User: A glutamate flanked by nonpolar residues stands out on one helix of my target, a DUF1330 domain-containing protein from Halobacteria. How does my nanobody meet it?

The target: MTNEPNPDSIVRRKLLKAGAVIAGALGMLPSATASGRENETQTNETTQSEPAQSQKGYVIAVDGITDRDRFMNEYFPVAAETTVAHDGEALVISFDPTVLDGEWGHDLTVALEFPSVRAAKEWYADDALQEVREIRHETTAYSNLIVTSQYSPEDRA

The starting nanobody: QVQLVESGGGLVQAGGSLRLSCAASRSDVFLITMGWYRQAPGKQRELVADIRMRGSTNYADSVKGRFTIARDNAKNTAYLQMNSLKPEDTAVYYCNAVLLFRRNSELWGQGTQVTVSS

In silico complex, binder last:
């Protein structure tokens, strides 16, 4: 019998299950948000997402990194784990994009997708991420992040 | 495709030590968790240890105090130091990792045999 730990071991090993302790013990890591990821609830149902466009939020970030070791060892793991905890997904994490025109001198280019602009804002406000914000600033000459909504013109019937 | 490349198994006498390694085949991926499961003949696959990107660890009760997991995020590599090995530790050890990606995709290594002779 093949005991592929497909459904249950993936679920048992996911960060979100273990992270519920953190949310319960010390604060507000939104375990509800983490649980909501599985409910993702954005809405399947009927018209899910009736305002589907306003459902997704995108974080776009560029960094001029001056201390790559500290950035990658002290900041990046927190950013990655909190992104997952807030139902975000990494679409782009690039240290070497190809310049097609103009100039793009950033050391790191990032695009993240969240279930909504609100979720992305909650991600940025996460206490764990904010605790390492100074490390991000100390390890970069500039670190610019924005959030914006998904382009969804077809939602206007 | 991202693959997990495993090494370090083998045959050792009881009381001995082995160190397993598991590395992702690409450096441009980010792994939220890395760890090992093991499966002995006729038994179900079970978690041995895992480690999150921030360094938090989790161990099966049967290996606590004897096994230590560590990772090097820059190399996308995890290591399992197995000390005080017992015949009951004999199994195929499978590296496992979860990508930072849509739906947190899971990866599995090919498996590494560990045999502990009494």
């Amino acid at each position: 019998m093949t005991n592929e730990p497909n459904p249950d071991s993936i679920v048992r090993r996911k960060l979100l299950k273990a992270g519920a302790v953190i949310a319960g013990a010390l604060g507000m890591l939104p375990s509800a948000t983490a649980s909501g990821r599985e409910n993702e609830t954005q809405t399947n149902e009927t018209t899910q997402s009736e305002p589907a466009q306003s459902q997704k939020g995108y974080v776009i970030a560029v960094d001029g990194i001056t201390d790559r070791d500290r950035f990658m060892n002290e900041y990046f793991p927190v950013a990655a784990e909190t992104t997952v905890a807030h139902d975000g997904e990494a679409l782009v994490i690039s240290f070497d994009p190809t310049v097609l025109d103009g100039e793009w001198g950033h050391d790191l280019t990032v695009a993240l997708e969240f279930p909504s602009v609100r979720a992305a804002k909650e991600w940025y406000a996460d206490d764990a991420l904010q605790e390492v914000r100074e490390i991000r600033h100390e390890t970069t000459a500039y670190s610019n992040l924005i959030v914006t909504s998904q382009y969804s013109p077809e939602d206007r019937a | 495709q991202v693959q997990l490349v495993e090494s370090g198994g083998g045959l050792v006498q009881a009381g001995g030590s082995l160190r397993l390694s598991c590395a992702a085949s690409r450096s441009d991926v980010f792994l939220i968790t890395m760890g090992w499961y093991r499966q002995a003949p006729g038994k179900q696959r079970e978690l041995v240890a895992d480690i999150r990107m921030r360094g938090s660890t989790n161990y099966a009760d049967s290996v606590k105090g004897r096994f230590t997991i560590a990772r090097d995020n820059a190399k996308n590599t995890a290591y399992l130091q197995m000390n005080s090995l017992k015949p009951e530790d004999t199994a195929v050890y499978y590296c496992n990792a979860v990508l930072l990606f849509r739906r947190n995709s899971e990866l599995w290594g090919q498996g590494t045999q560990v045999t502990v002779s009494s």

Reply: Numbering sequentially along each chain, that is the target's Glu81, and the binder's Arg52, Met53 and Arg54 in CDR2 gather around it. CDR1 covers the target's Phe76, Ala80, Val84 and Ile93, while CDR3 lies against the strand running from Glu89 to Ile93. All structures and binding effects here come from a prediction model's assessment of the interface, not from measurement.

User: What happens if the binder's CDR3 takes Leu100 to Asn and Asn104 to Lys?

Reply: The variant ranks worse. Leu100 rests on the target's Ala90 and Ile93, whereas Asn only grazes Val84 and Ala90. Lys104 loses Asn's faint touch on Val84, and the pose shifts. A polar amide probably suits this nonpolar patch poorly, though neither edit is tested alone.

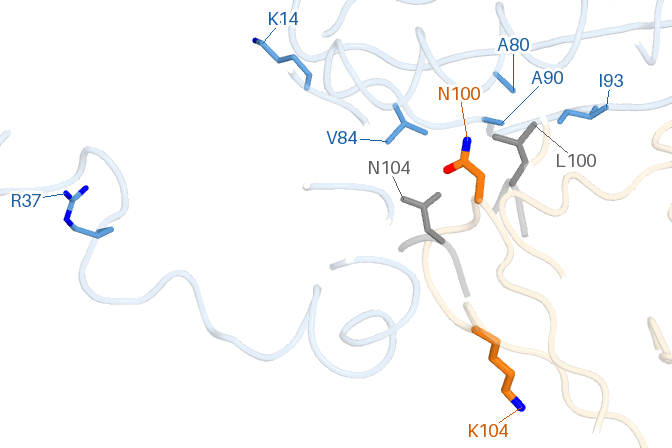
Leu100 to Asn and Asn104 to Lys near Val84, Ala90 and Ile93, with old side chains gray, new ones orange and target residues blue. Dashes in these pictures mark polar contacts in a single prediction; the text follows the consensus of the predictions, so the two can differ.

User: And Arg54 to Leu, in CDR2?

Reply: Predicted affinity decreases. Arg54 lies against the target's Pro77, Val78 and Glu81, with a backbone hydrogen bond to Glu81. Leu keeps Pro77 and Val78, but the binder moves, and both positions 53 and 54 lose their backbone bonds to the glutamate.

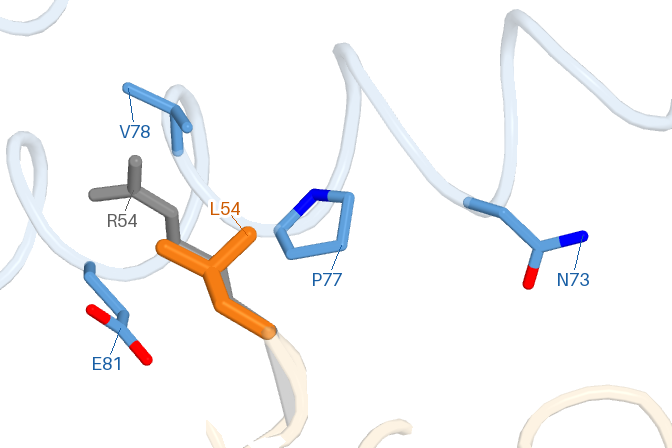
Arg54 to Leu by Pro77, Val78 and Glu81, with the old binder laid onto the new pose.

User: What about Arg54 to Tyr?

Reply: It is inferior to the starting design by the score. The model cannot place this variant with confidence, so there are no new contacts to interpret. A rigid ring may fit poorly where flexible Arg follows the helix.

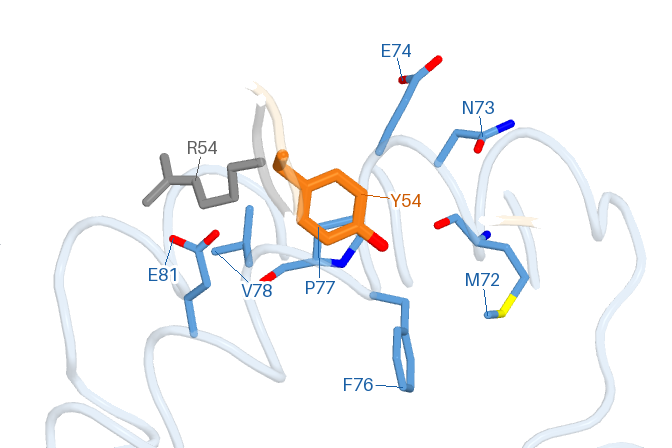
Arg54 to Tyr near Pro77, Val78 and Glu81, with the variant laid onto the earlier pose.

User: How does Arg54 to Met fare?

Reply: This variant is predicted to bind worse. The pose shifts, yet Met keeps the same partners and the backbone bond, so the contacts do not explain the drop. Arg's positive charge may help near the acidic Glu81.

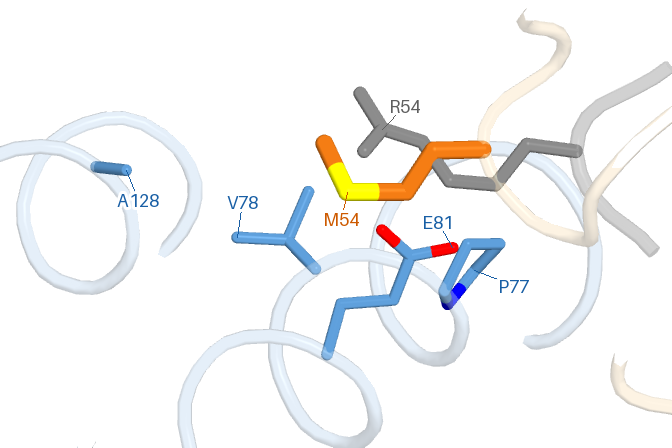
Arg54 to Met beside Pro77, Val78 and Glu81.

User: What do Arg102 to Lys and Asn104 to Leu do in CDR3?

Reply: Together they rank worse. Arg102 lies against the target's Glu89 and Leu91 and forms salt bridges with Glu89 and Glu113. In the shifted pose, Lys touches only Glu89, without a bridge, while Leu104 gains Val11, Leu15 and firmer contact with Val84. Arg's broad guanidinium group may span the acids better than Lys can, but the edits' effects cannot be separated.

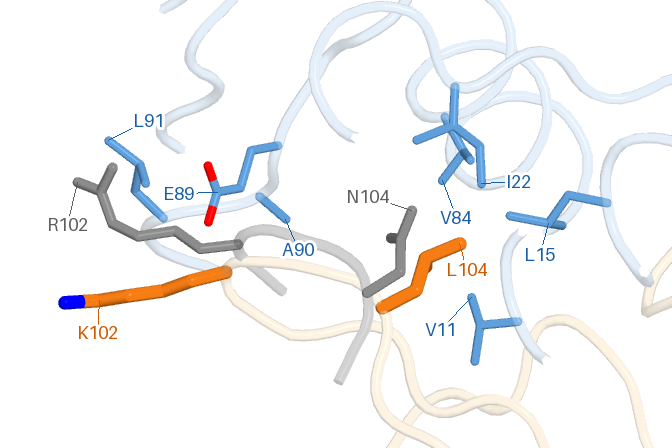
Arg102 to Lys and Asn104 to Leu among Val11, Leu15, Val84, Glu89 and Leu91.

User: Suppose Phe30 to Leu in CDR1 comes with Arg52 to Phe.

Reply: Predicted affinity decreases. Leu30 keeps the target's Phe76 and Ile93. Phe52 gives up Arg's salt bridge to Glu81 but still touches it, along with Lys14, Leu15 and Ala18. As the pose changes, the binder's Asp50 pairs with Lys14 and its Met53 leaves Phe76. Added contacts do not guarantee a better rank.

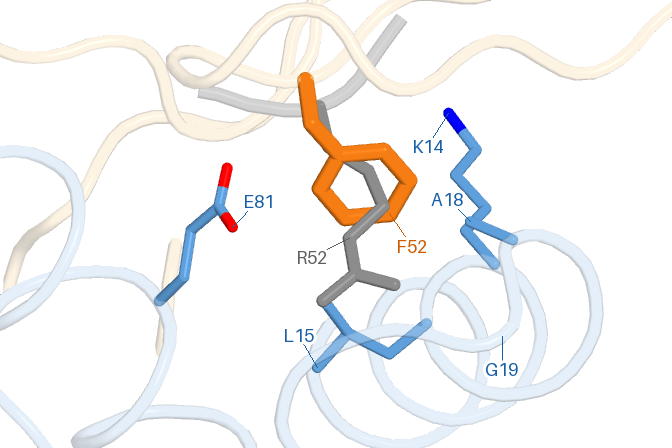
Arg52 to Phe near Lys14, Leu15, Ala18 and Glu81.

User: What about Phe30 to Ser?

Reply: It ranks far worse, and no reliable pose emerges. Small, polar Ser presumably cannot replace the ring that covers the target's Phe76 and Ile93.

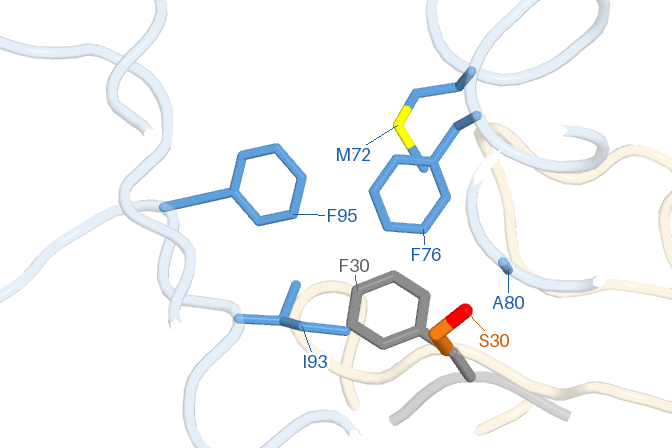
Phe30 to Ser near Phe76, Ile93 and Phe95.

User: And Phe30 to Leu alone?

Reply: By the score, it is inferior. Leu still reaches the target's Phe76 and Ile93, but the binder shifts and its Met53 again loses Phe76. Nonpolar character alone seems insufficient here, and this edit may account for part of the earlier pair's decline.

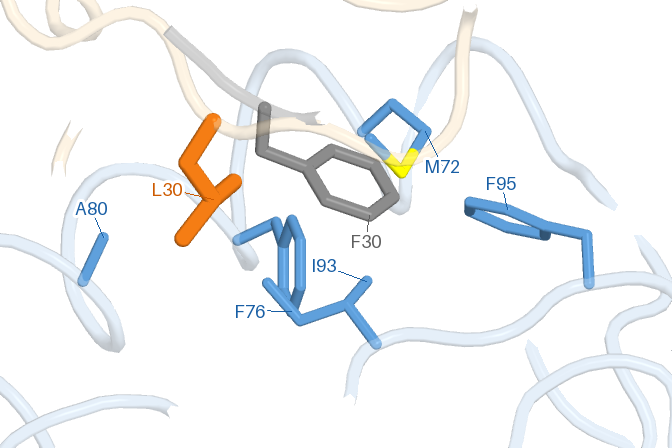
Phe30 to Leu near Phe76, Ile93 and Phe95.

User: How about Phe30 to Tyr?

Reply: Predicted affinity increases, making this the best design so far. Tyr keeps the aromatic contact with the target's Phe76 and Ile93, while the pose shifts and the binder's Arg52 loses its salt bridge to Glu81. The hydroxyl shows no hydrogen bond, so the contacts leave the gain unexplained.

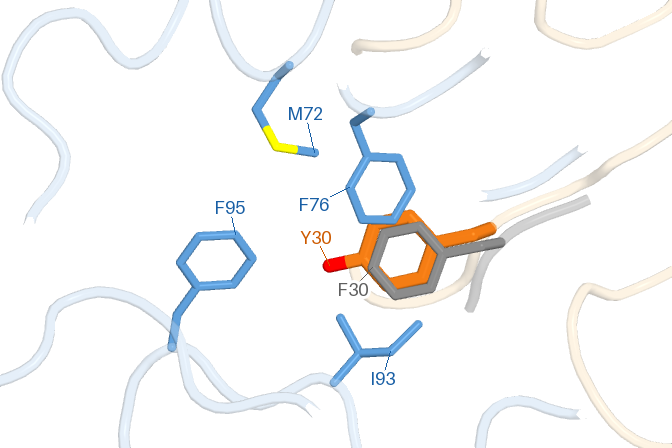
Phe30 to Tyr near Phe76, Ile93 and Phe95.

User: With Tyr30 kept, what do Arg52 to Leu and Arg102 to Thr do?

Reply: The variant ranks better and becomes the best design so far. Both arginines have only glancing contacts in the Tyr30 design. Leu52 settles against the target's Asp8, Val11, Arg12 and Glu81, while Thr102 just brushes Glu89, Ala90 and Leu91. In the new pose, the binder's Asp50 forms a salt bridge with Arg12, and its Ser56 hydrogen-bonds to Asp8. Removing a positive charge near Arg12 plausibly helps, though neither edit is isolated.

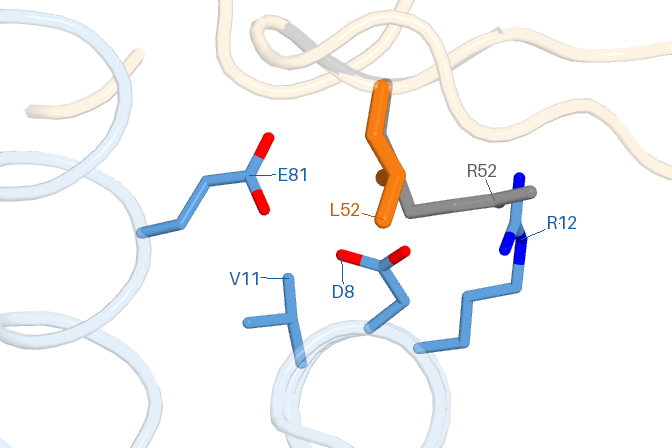
Arg52 to Leu among Asp8, Val11, Arg12 and Glu81, with the old binder laid onto the new pose.

User: From there, what about Thr33 to Lys in CDR1 and Thr102 to Arg?

Reply: This pair is superior by the score and carries forward in the best design so far. Lys33 touches the target's Leu15, as Thr does. Arg102 regains Leu91 packing and the salt bridges to Glu89 and Glu113. The binder's Ile32 also picks up Glu81, while its Met53 stops packing there. The bridges are the likelier cause, but Lys33 may contribute.

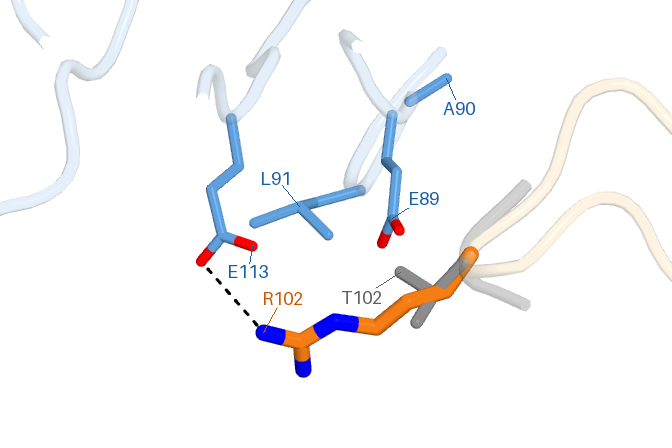
Thr102 to Arg by Glu89, Leu91 and Glu113.

User: What follows from Leu52 to Ala with Arg54 to His?

Reply: Predicted affinity decreases sharply, and the binder's placement becomes uncertain. Ala is probably too small for Leu's place between the target's Val11 and Glu81, and His lacks Arg's reach and steady charge. Either edit could be responsible.

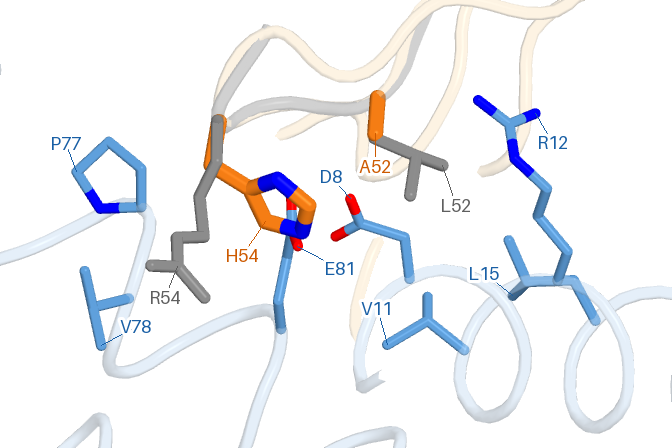
Leu52 to Ala and Arg54 to His near Val11, Arg12, Pro77 and Glu81, with the variant laid onto the earlier pose.

User: And Arg103 to Leu in CDR3?

Reply: The rank is about the same, so Arg103 stays. Arg skims the target's Ala18, Ile22 and Glu89, and Leu skims Ala18 and Glu89. Such a marginal position seems to care little about charge.

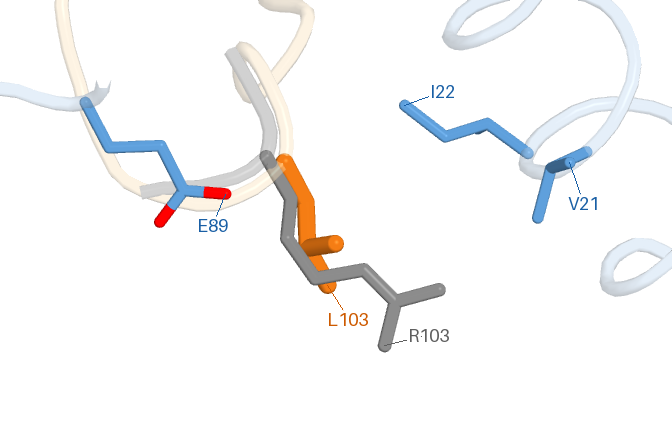
Arg103 to Leu near Val21, Ile22 and Glu89.

User: What about Thr57 to Ala in CDR2 with Asn104 to Tyr?

Reply: Predicted affinity is essentially unchanged, and neither edit is kept. Position 57 grazes the target's Arg12 either way. Tyr104 keeps Asn's contact with Leu15, adds Ala18, Val84 and Glu89, and hydrogen-bonds to the Gly88 backbone. The binder's Arg103 also gains a backbone bond to Glu89. Why these additions bring no benefit is unclear.

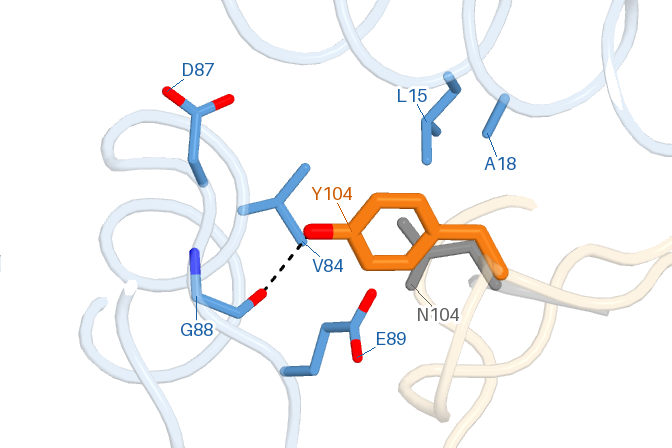
Asn104 to Tyr among Leu15, Ala18, Val84, Gly88 and Glu89.

User: How do Arg54 to Thr and Arg102 to Ile fare?

Reply: They rank worse than the best design so far. Thr54 keeps Arg's contacts and adds a hydrogen bond to the target's Glu81. Ile102 holds Leu91 but cannot form the salt bridges to Glu89 and Glu113. Each edit removes a positive charge near acidic residues, so both may cost something.

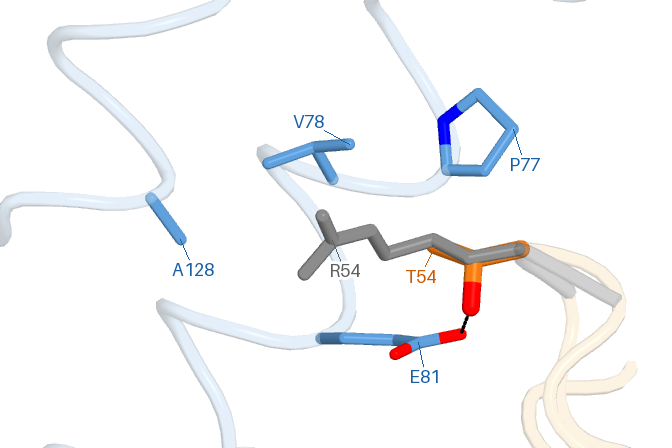
Arg54 to Thr beside Pro77, Val78 and Glu81.

User: And Leu52 to Lys with Arg54 to Asp?

Reply: The variant is predicted to bind far worse. Lys52 finds no stable partner, and Asp54 leaves the target's Pro77, Val78 and Glu81 for Asn73. The displaced binder also loses its CDR1 contacts with Leu15 and Val84. Repulsion is a plausible cause, since the edits would put Lys near Arg12 and Asp near Glu81.

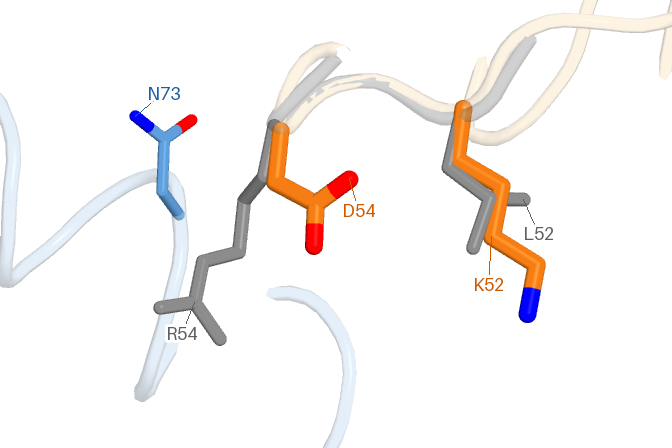
Leu52 to Lys and Arg54 to Asp with Asn73, the old binder laid onto the new pose.

User: What about Tyr30 to Ile with Arg102 to Val?

Reply: This is far inferior by the score. Ile30 still meets the target's Phe76 and Ile93, but the binder's Met53 loses Phe76, as it does with Leu30. Val102 drops Leu91 and the salt bridges, only brushing Glu89, while the binder's Glu106 picks up Ile22. Losing the ring and losing the charge probably both matter.

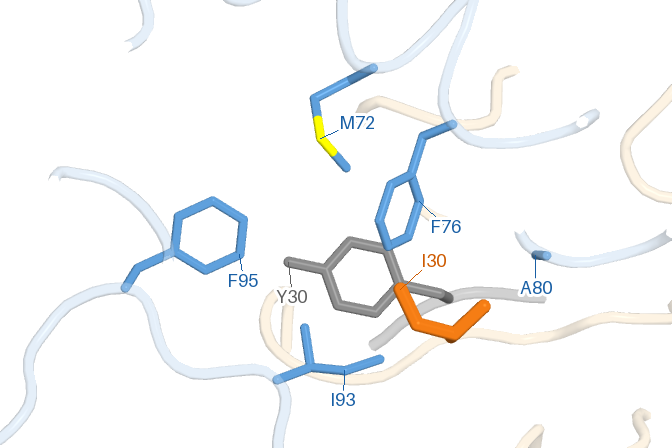
Tyr30 to Ile near Phe76, Ile93 and Phe95.

User: Which design is best overall, and what does this target want?

Reply: It is the one carrying Phe30 to Tyr, Thr33 to Lys and Arg52 to Leu, with Arg102 restored. It ranks far better than the start, and its predicted interface is confident.

Its sequence: QVQLVESGGGLVQAGGSLRLSCAASRSDVYLIKMGWYRQAPGKQRELVADILMRGSTNYADSVKGRFTIARDNAKNTAYLQMNSLKPEDTAVYYCNAVLLFRRNSELWGQGTQVTVSS

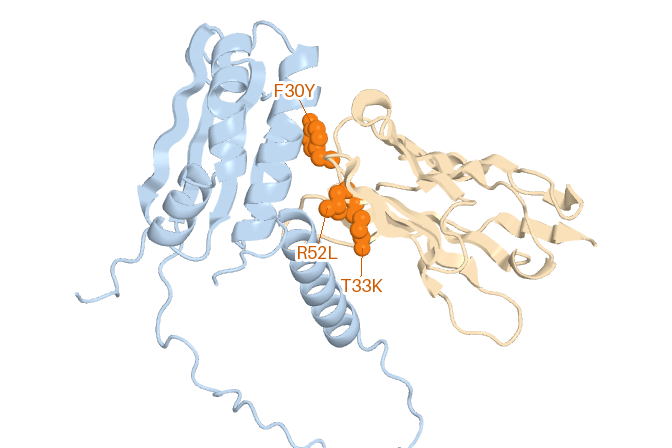
The whole final complex, with the target pale blue, the binder pale orange and side chains that differ from the start as orange spheres.

The predictions favor an aromatic ring at binder position 30, preferably Tyr, over the target's Phe76 and Ile93, with nonpolar Ile32 and Leu100 covering Ala80, Val84 and Ala90. In CDR2 they favor Leu52 between the target's Val11 and Glu81, in a pose where the binder's Asp50 and Ser56 engage Arg12 and Asp8. Arg is preferred at 54, where the binder's backbone joins that of Met53 in bonding to Glu81, and at 102, where it can bridge Glu89 and Glu113. The evidence for positions 33, 52, 100 and 102 comes only from paired edits, and 57, 103 and 104 look more tolerant.

The predictions argue against small or aliphatic residues at 30, replacing Arg54, and charges at 52 or 54 that match those of the nearby target residues.